Interviewer: The target is a bacterial HU family DNA-binding protein: MNKGELTEALADKADLTMKDAREIVSCLFDTDPKTGIISRELIRGKKVQITGFGTFEPRKRKRRKGRNPQTGMVIDIPASKVPAFSAGKALKDRVNKR

The starting minibinder is: SNIRKKLEKALSELEEQEEEIEEQMEDEDDEEDKEMLRTMLRLVRILKRIVRRVMQSDDPEPADIILQLVIMIKDFMRQVLRRMRREQRHS

Modelled complex:
Amino acid sequence: MNKGELTEALADKADLTMKDAREIVSCLFDTDPKTGIISRELIRGKKVQITGFGTFEPRKRKRRKGRNPQTGMVIDIPASKVPAFSAGKALKDRVNKR
Amino acid sequence: SNIRKKLEKALSELEEQEEEIEEQMEDEDDEEDKEMLRTMLRLVRILKRIVRRVMQSDDPEPADIILQLVIMIKDFMRQVLRRMRREQRHS
Repeated sequence: MNKGELTEALADKADLTMKDAREIVSCLFDTDPKTGIISRELIRGKKVQITGFGTFEPRKRKRRKGRNPQTGMVIDIPASKVPAFSAGKALKDRVNKR
Repeated sequence: SNIRKKLEKALSELEEQEEEIEEQMEDEDDEEDKEMLRTMLRLVRILKRIVRRVMQSDDPEPADIILQLVIMIKDFMRQVLRRMRREQRHS
């Protein structure tokens, strides 16, 4: 299921126009931080907790050393941030029962 | 339970949240946070329109789904507003 199909499912289940469903989904999940609230919070280093479902959060990967395979020289691999999702207990339990 | 009473409460809470967002926009100097507040304001206004339309409908099934959606989104936006207020006081 992609974002467009999620929008259609929301519109169908909640009896919304496609326009309204699209705006809701876009405001939540658009990756453009001018539009997507979750994306903007993650870019700012903050968590987004959705009770009963899970938490979106940025996670840091540590800076480390490696070697250039062509020269053998030690290289510096910079720290990075990745967005992550942690499922809540209620969601995990439901998925396990199915 | 009385789904119409719950929808009326949700609408009232969305109206309060809309006022909070508008007040914070007046005080906010950070252009990026202003854009976030504009997005949240647009979302609140969409949710208000949807709740009003569902309250006029005879079909209770979409009403329950909309109520659950509104509660989730309202709570999520409250988290964001609290973050912005805390950072504004420390900026």

Where do they meet?

Designer: The binder's second and third helices cover the target's hydrophobic Ile24, Leu28, Ile37 and Val48, bordered by charged residues such as Asp20, Arg40, Glu41 and Arg44. Every structure and binding outcome here is computed, not measured.

Interviewer: Take E32Q/F76Y. Binder Glu32 pairs with target Arg40, and Phe76 nestles among target Leu28, Ile37, Ile38 and Val48.

Designer: Predicted binding is weaker. The binder shifts, the salt bridge goes, and Tyr76 keeps Ile37 while hydrogen-bonding to the target's Lys34 backbone. A hydroxyl may suit this greasy patch poorly.

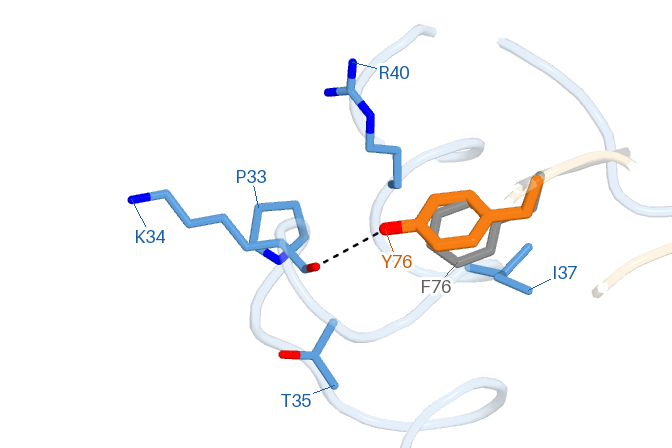
F76Y near target Lys34 and Ile37, old binder overlaid on the new pose, with the old side chain gray, the new orange and target residues blue. Each close-up shows one of several predicted models, with close polar atoms joined by dashes; some don't hold up in repeat predictions, and the text doesn't count them.

Interviewer: And D30E/E32Q? Binder Asp30 grazes target Arg44, while Glu32 has its Arg40 bridge.

Designer: The prediction is essentially unchanged, so the incumbent, our best design so far, stays. Glu30 finds no steady partner, and Gln32's backbone hydrogen-bonds to target Arg40. That points to Tyr76 as the earlier problem.

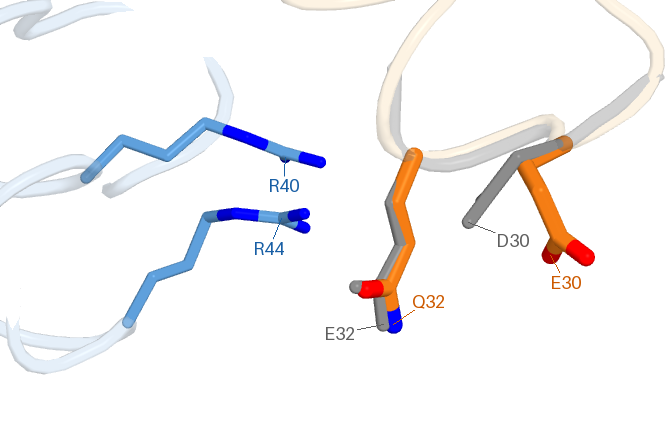
D30E/E32Q with target Arg40 and Arg44.

Interviewer: What about D30E/E35A/I46L/P62A? Binder Asp30 and Glu35 skim target Arg44 and Lys34, Ile46 lies against target Asp20, Glu23 and Ile24, and Pro62 against Asp15.

Designer: This variant comes out ahead in the prediction and becomes the incumbent. Leu46 keeps the same partners, Ala62 moves onto target Ala14, and binder Leu69 reaches target Ile24. Packing may improve, but no single substitution can take the credit.

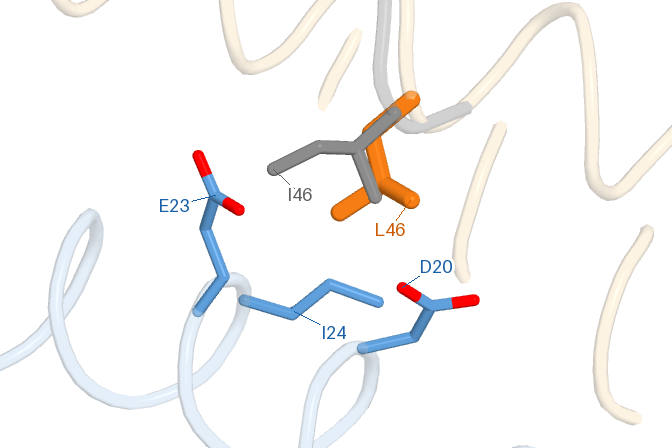
I46L with target Asp20, Glu23 and Ile24.

Interviewer: In D33V/L43P, binder Asp33 starts out paired with target Arg40, and Leu43 rests on target Ile24 and Cys27.

Designer: Predicted binding is far weaker, and no reliable complex emerges. Proline probably disrupts the second helix, while valine cannot form a salt bridge.

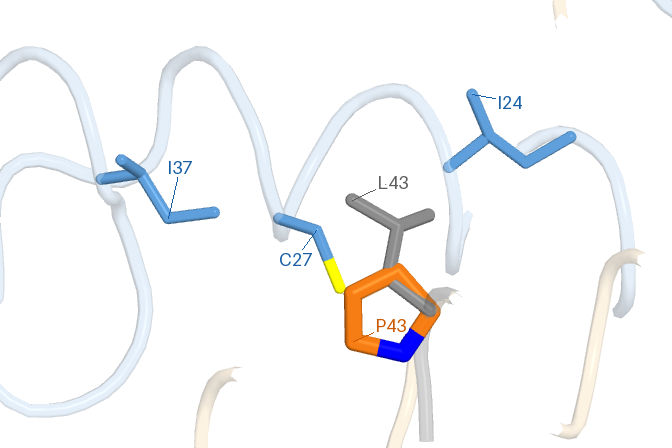
L43P with target Ile24, Cys27 and Ile37.

Interviewer: How about M36A/I65V? Binder Met36 covers target Ile37 and Arg40, and Ile65 meets Lys13 and Ala14.

Designer: Expected affinity hardly moves, and the incumbent stands. Val65 keeps both partners. Ala36 loses target Ile37, but binder Thr39 picks it up, perhaps compensating.

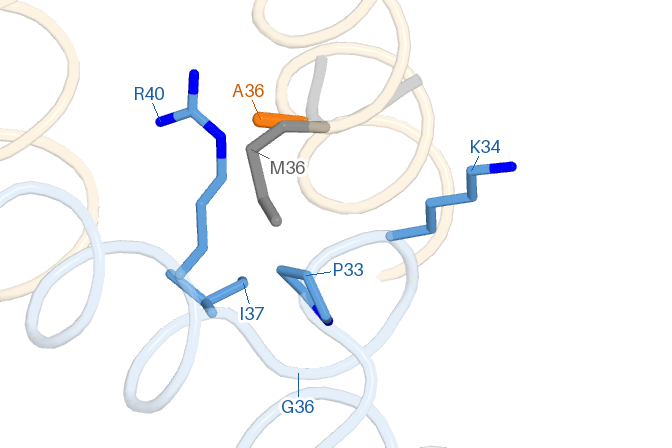
M36A with target Ile37 and Arg40.

Interviewer: Consider V80K/R83N. Binder Val80 touches target Glu41, while Arg83 pairs with it and reaches Lys46 and the Lys47 backbone.

Designer: The pair is expected to reduce affinity. Asn83 gives up most of those contacts. Lys80 bridges to target Glu41 but sits near Arg40 and Arg44, where repulsion may outweigh the gain.

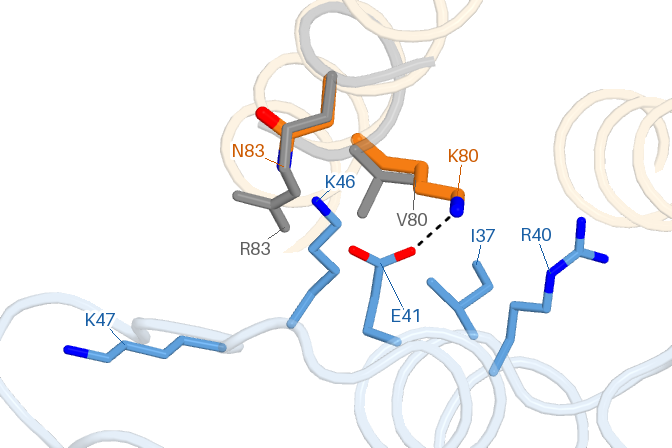
V80K/R83N with target Arg40, Glu41 and Lys46.

Interviewer: Then I50L/I73T/F76G/E87Q? Binder Ile50 contacts target Leu16, Ile73 contacts Leu28, Phe76 fills the hydrophobic patch, and Glu87 pairs with Arg44 and Lys46.

Designer: It comes out behind in the prediction. Leu50 and Thr73 keep their partners, but Gly76 leaves the patch nearly bare and Gln87 loses the bridges. The missing ring is a plausible cause, though not isolated.

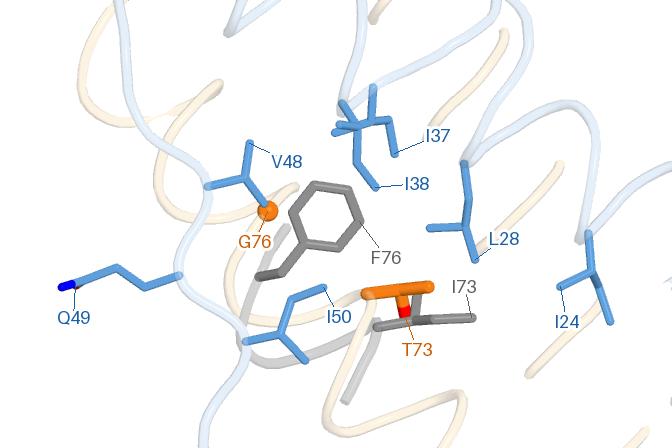
I73T/F76G with target Leu28, Ile37 and Val48.

Interviewer: What of L43Q/L46I/R49A/V80A? Binder Leu43 sits on target Ile24 and Cys27, Leu46 on Asp20, Glu23 and Ile24, and Val80 on Glu41. Arg49 brushes Asp20.

Designer: Expect a much weaker binder. The pose moves, Gln43 hydrogen-bonds to the target's Thr35 backbone, and both it and Ile46 lose Ile24. The alanines contribute little contact. Since the starting design has Ile46, polar Gln43 is a likelier culprit.

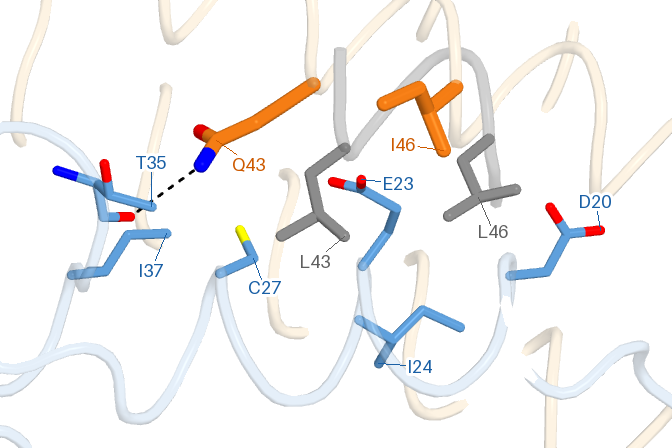
L43Q/L46I with target Glu23, Ile24, Cys27 and Thr35.

Interviewer: With D59N/R83S, binder Asp59 starts near target Asp15, and Arg83 engages target Glu41, Lys46 and Lys47.

Designer: Predicted binding is stronger, making this the incumbent. Ser83 makes only glancing contact, while binder Glu30 and Glu32 gain bridges to target Arg44. Neutral Asn59 plausibly relieves repulsion from target Asp15, and the arginine appears dispensable.

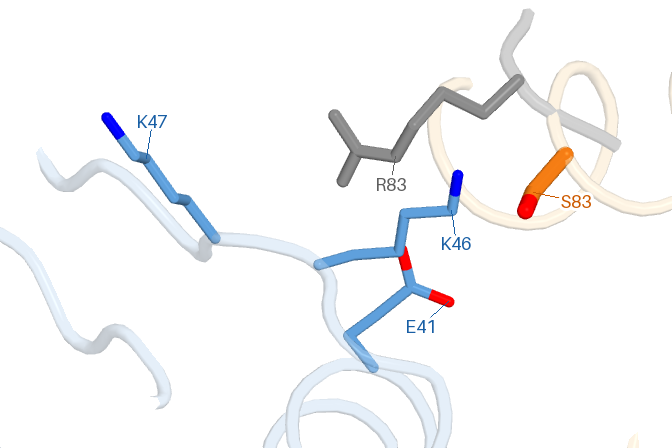
R83S with target Glu41, Lys46 and Lys47.

Interviewer: And I50Y/N59Y? Binder Ile50 leans on target Leu16, and Asn59 just reaches Asp15.

Designer: In the prediction, it falls behind. Tyr50 keeps target Leu16 and adds hydrogen bonds to Asp20 and the Thr17 backbone, while Tyr59 remains peripheral. Binder Leu69 trades target Ile24 for Leu10, so the extra bulk may disturb neighboring packing.

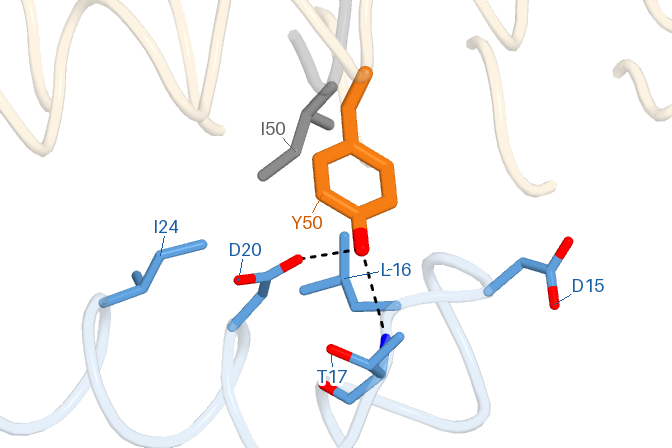
I50Y with target Leu16, Thr17 and Asp20.

Interviewer: What happens with A35G/S83D? Binder Ala35 lies against target Lys34, and Ser83 skims Glu41 and Lys46.

Designer: These substitutions are expected to enhance affinity, and both carry forward. Gly35 draws back from target Lys34, while binder Glu32 gains Lys34 and an Arg40 bridge, perhaps using the freed room. Asp83 touches target Lys46 but also approaches like-charged Glu41, so its value is unclear.

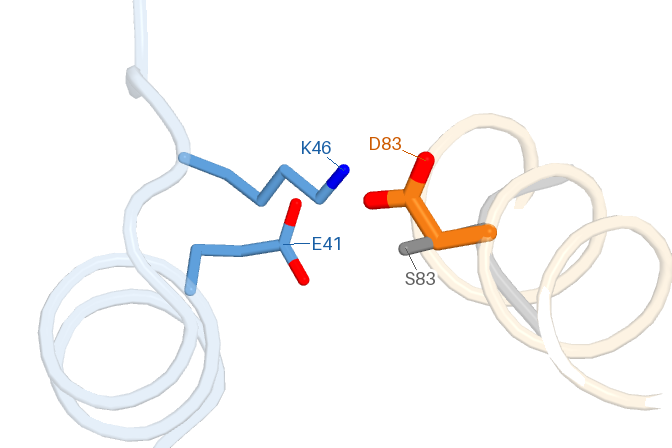
S83D with target Glu41 and Lys46.

Interviewer: Take I73V/Q79L. Binder Ile73 lightly touches target Ile24 and Leu28, and Gln79 grazes Glu41.

Designer: Predicted binding weakens. Val73 only brushes target Leu28, and Leu79 has no steady partner. Such marginal contacts don't explain the drop well.

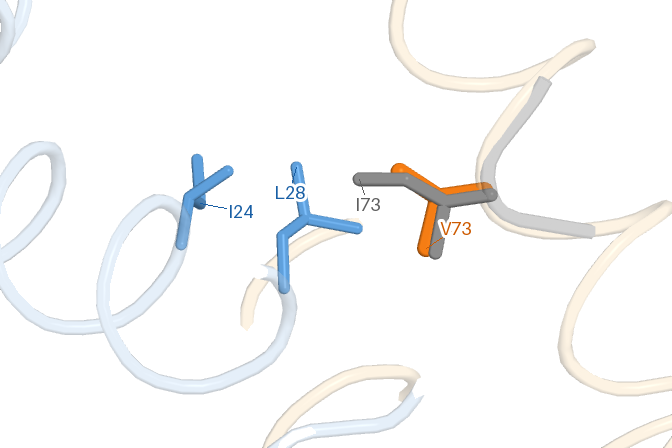
I73V with target Ile24 and Leu28.

Interviewer: How about I50W/A62M/M77Y/D83I? Binder Ile50, Ala62 and Asp83 touch target Leu16, Ala14 and Lys46 respectively, while Met77 skims Ile37.

Designer: It finishes far behind in the prediction, without a trustworthy binding arrangement. Several larger side chains together may overcrowd the interface, but their effects can't be separated.

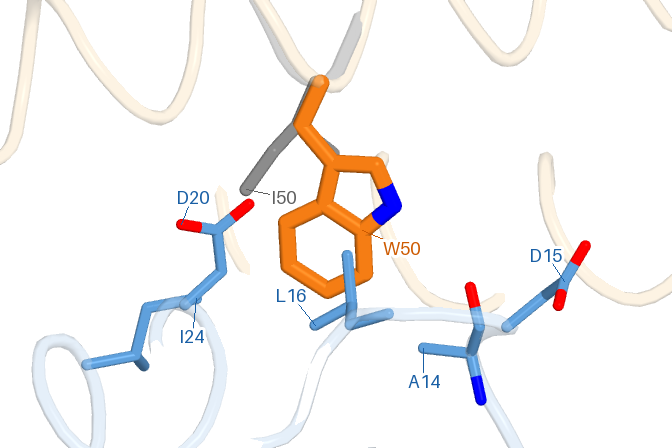
I50W near target Leu16 and Asp20, with the variant overlaid on the earlier design's pose.

Interviewer: In Q24N/D83S, binder Gln24 has no steady target partner, and Asp83 sits by target Glu41 and Lys46.

Designer: Predicted binding is about level, so the incumbent remains. Asn24 stays clear of the target, and Ser83 grazes target Arg40 and Lys46. This suggests the earlier gain owes more to Gly35 than to Asp83.

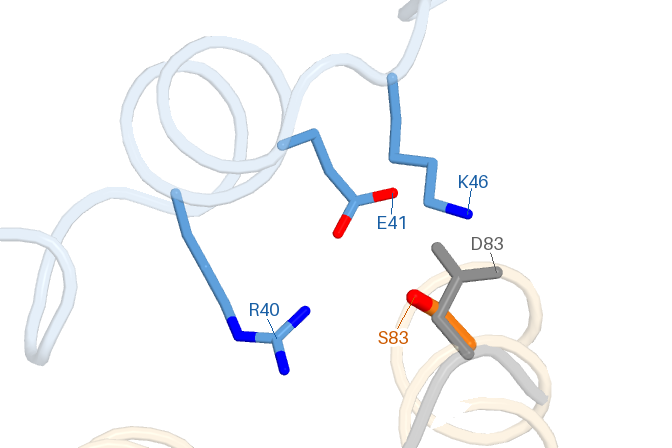
D83S with target Arg40, Glu41 and Lys46.

Interviewer: And R42Y/A62G? Binder Arg42 pairs with target Glu23, and Ala62 rests on Ala14.

Designer: This is expected to be a weaker binder. Tyr42 touches target Glu23 without a salt bridge, and Gly62 scarcely reaches Ala14. Either loss could matter, and glycine may also loosen the third helix.

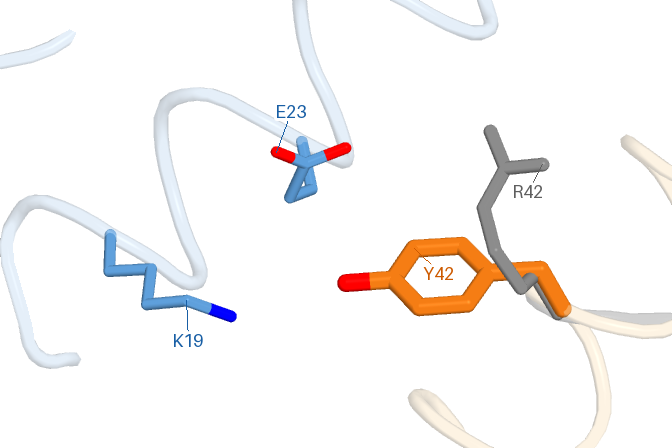
R42Y with target Lys19 and Glu23.

Interviewer: Consider E32D/I65F. Binder Glu32 touches target Pro33 and Lys34 and bridges to Arg40 and Arg44. Ile65 meets target Lys13 and Ala14.

Designer: The change is expected to reduce affinity. Shorter Asp32 pairs with target Lys34 instead of the arginines, and Phe65 adds Leu10. Lost reach or added bulk could be responsible, although Gln32 is tolerated earlier without a bridge.

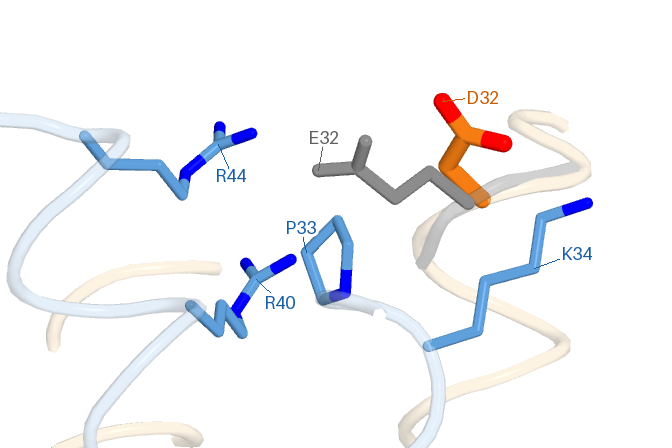
E32D with target Lys34, Arg40 and Arg44.

Interviewer: What about L43I/A62P? Binder Leu43 contacts target Cys27, and Ala62 contacts Ala14.

Designer: The prediction is a near tie, leaving the incumbent in place. Ile43 adds target Glu23, and Pro62 adds Asp15. Isoleucine preserves the hydrophobic character, and proline is probably tolerated near the start of a helix.

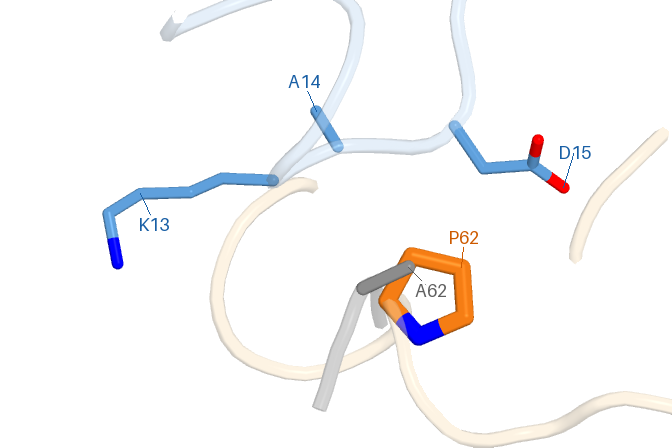
A62P with target Lys13, Ala14 and Asp15.

Interviewer: Which design is best overall?

Designer: The one carrying D30E/E35G/I46L/D59N/P62A/R83D. Its predicted binding is far stronger than the starting design's, with a confidently modeled interface: SNIRKKLEKALSELEEQEEEIEEQMEDEDEEEDKGMLRTMLRLVRLLKRIVRRVMQSDNPEAADIILQLVIMIKDFMRQVLRDMRREQRHS

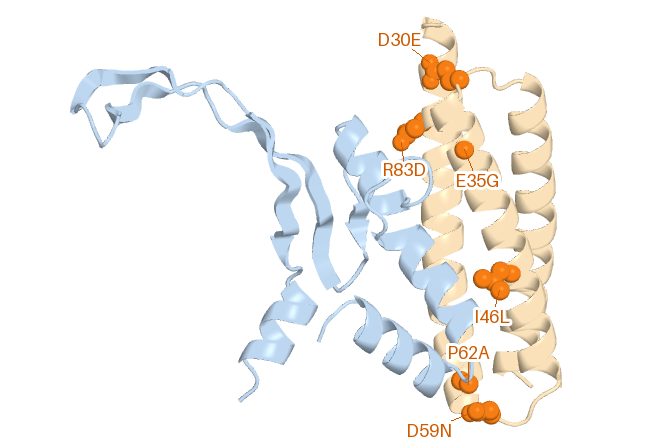
The final complex, target pale blue and binder pale orange, with side chains that differ from the start as orange spheres.

Interviewer: So what does this target want from a binder?

Designer: The predictions favor a hydrophobic center: binder Phe76 on target Leu28, Ile37 and Val48, leucine or isoleucine at 43 against Cys27, Leu69 on Ile24, and Ile50 on Leu16. Around it, they favor complementary charges, with binder Glu32, Asp33 and Glu87 facing the target's Arg40 and Arg44 patch, and Arg42, Arg49 and Arg53 facing its Glu23, Asp20 and Asp15.

Among binder positions, 35 seems best kept small and 59 neutral, while 62 accepts alanine or proline and 83 serine or aspartate. Although these lessons come from combined substitutions, the predictions argue against proline or glutamine at 43, tyrosine or glycine at 76, aromatic bulk at 50, and lysine at 80 beside the target's arginines.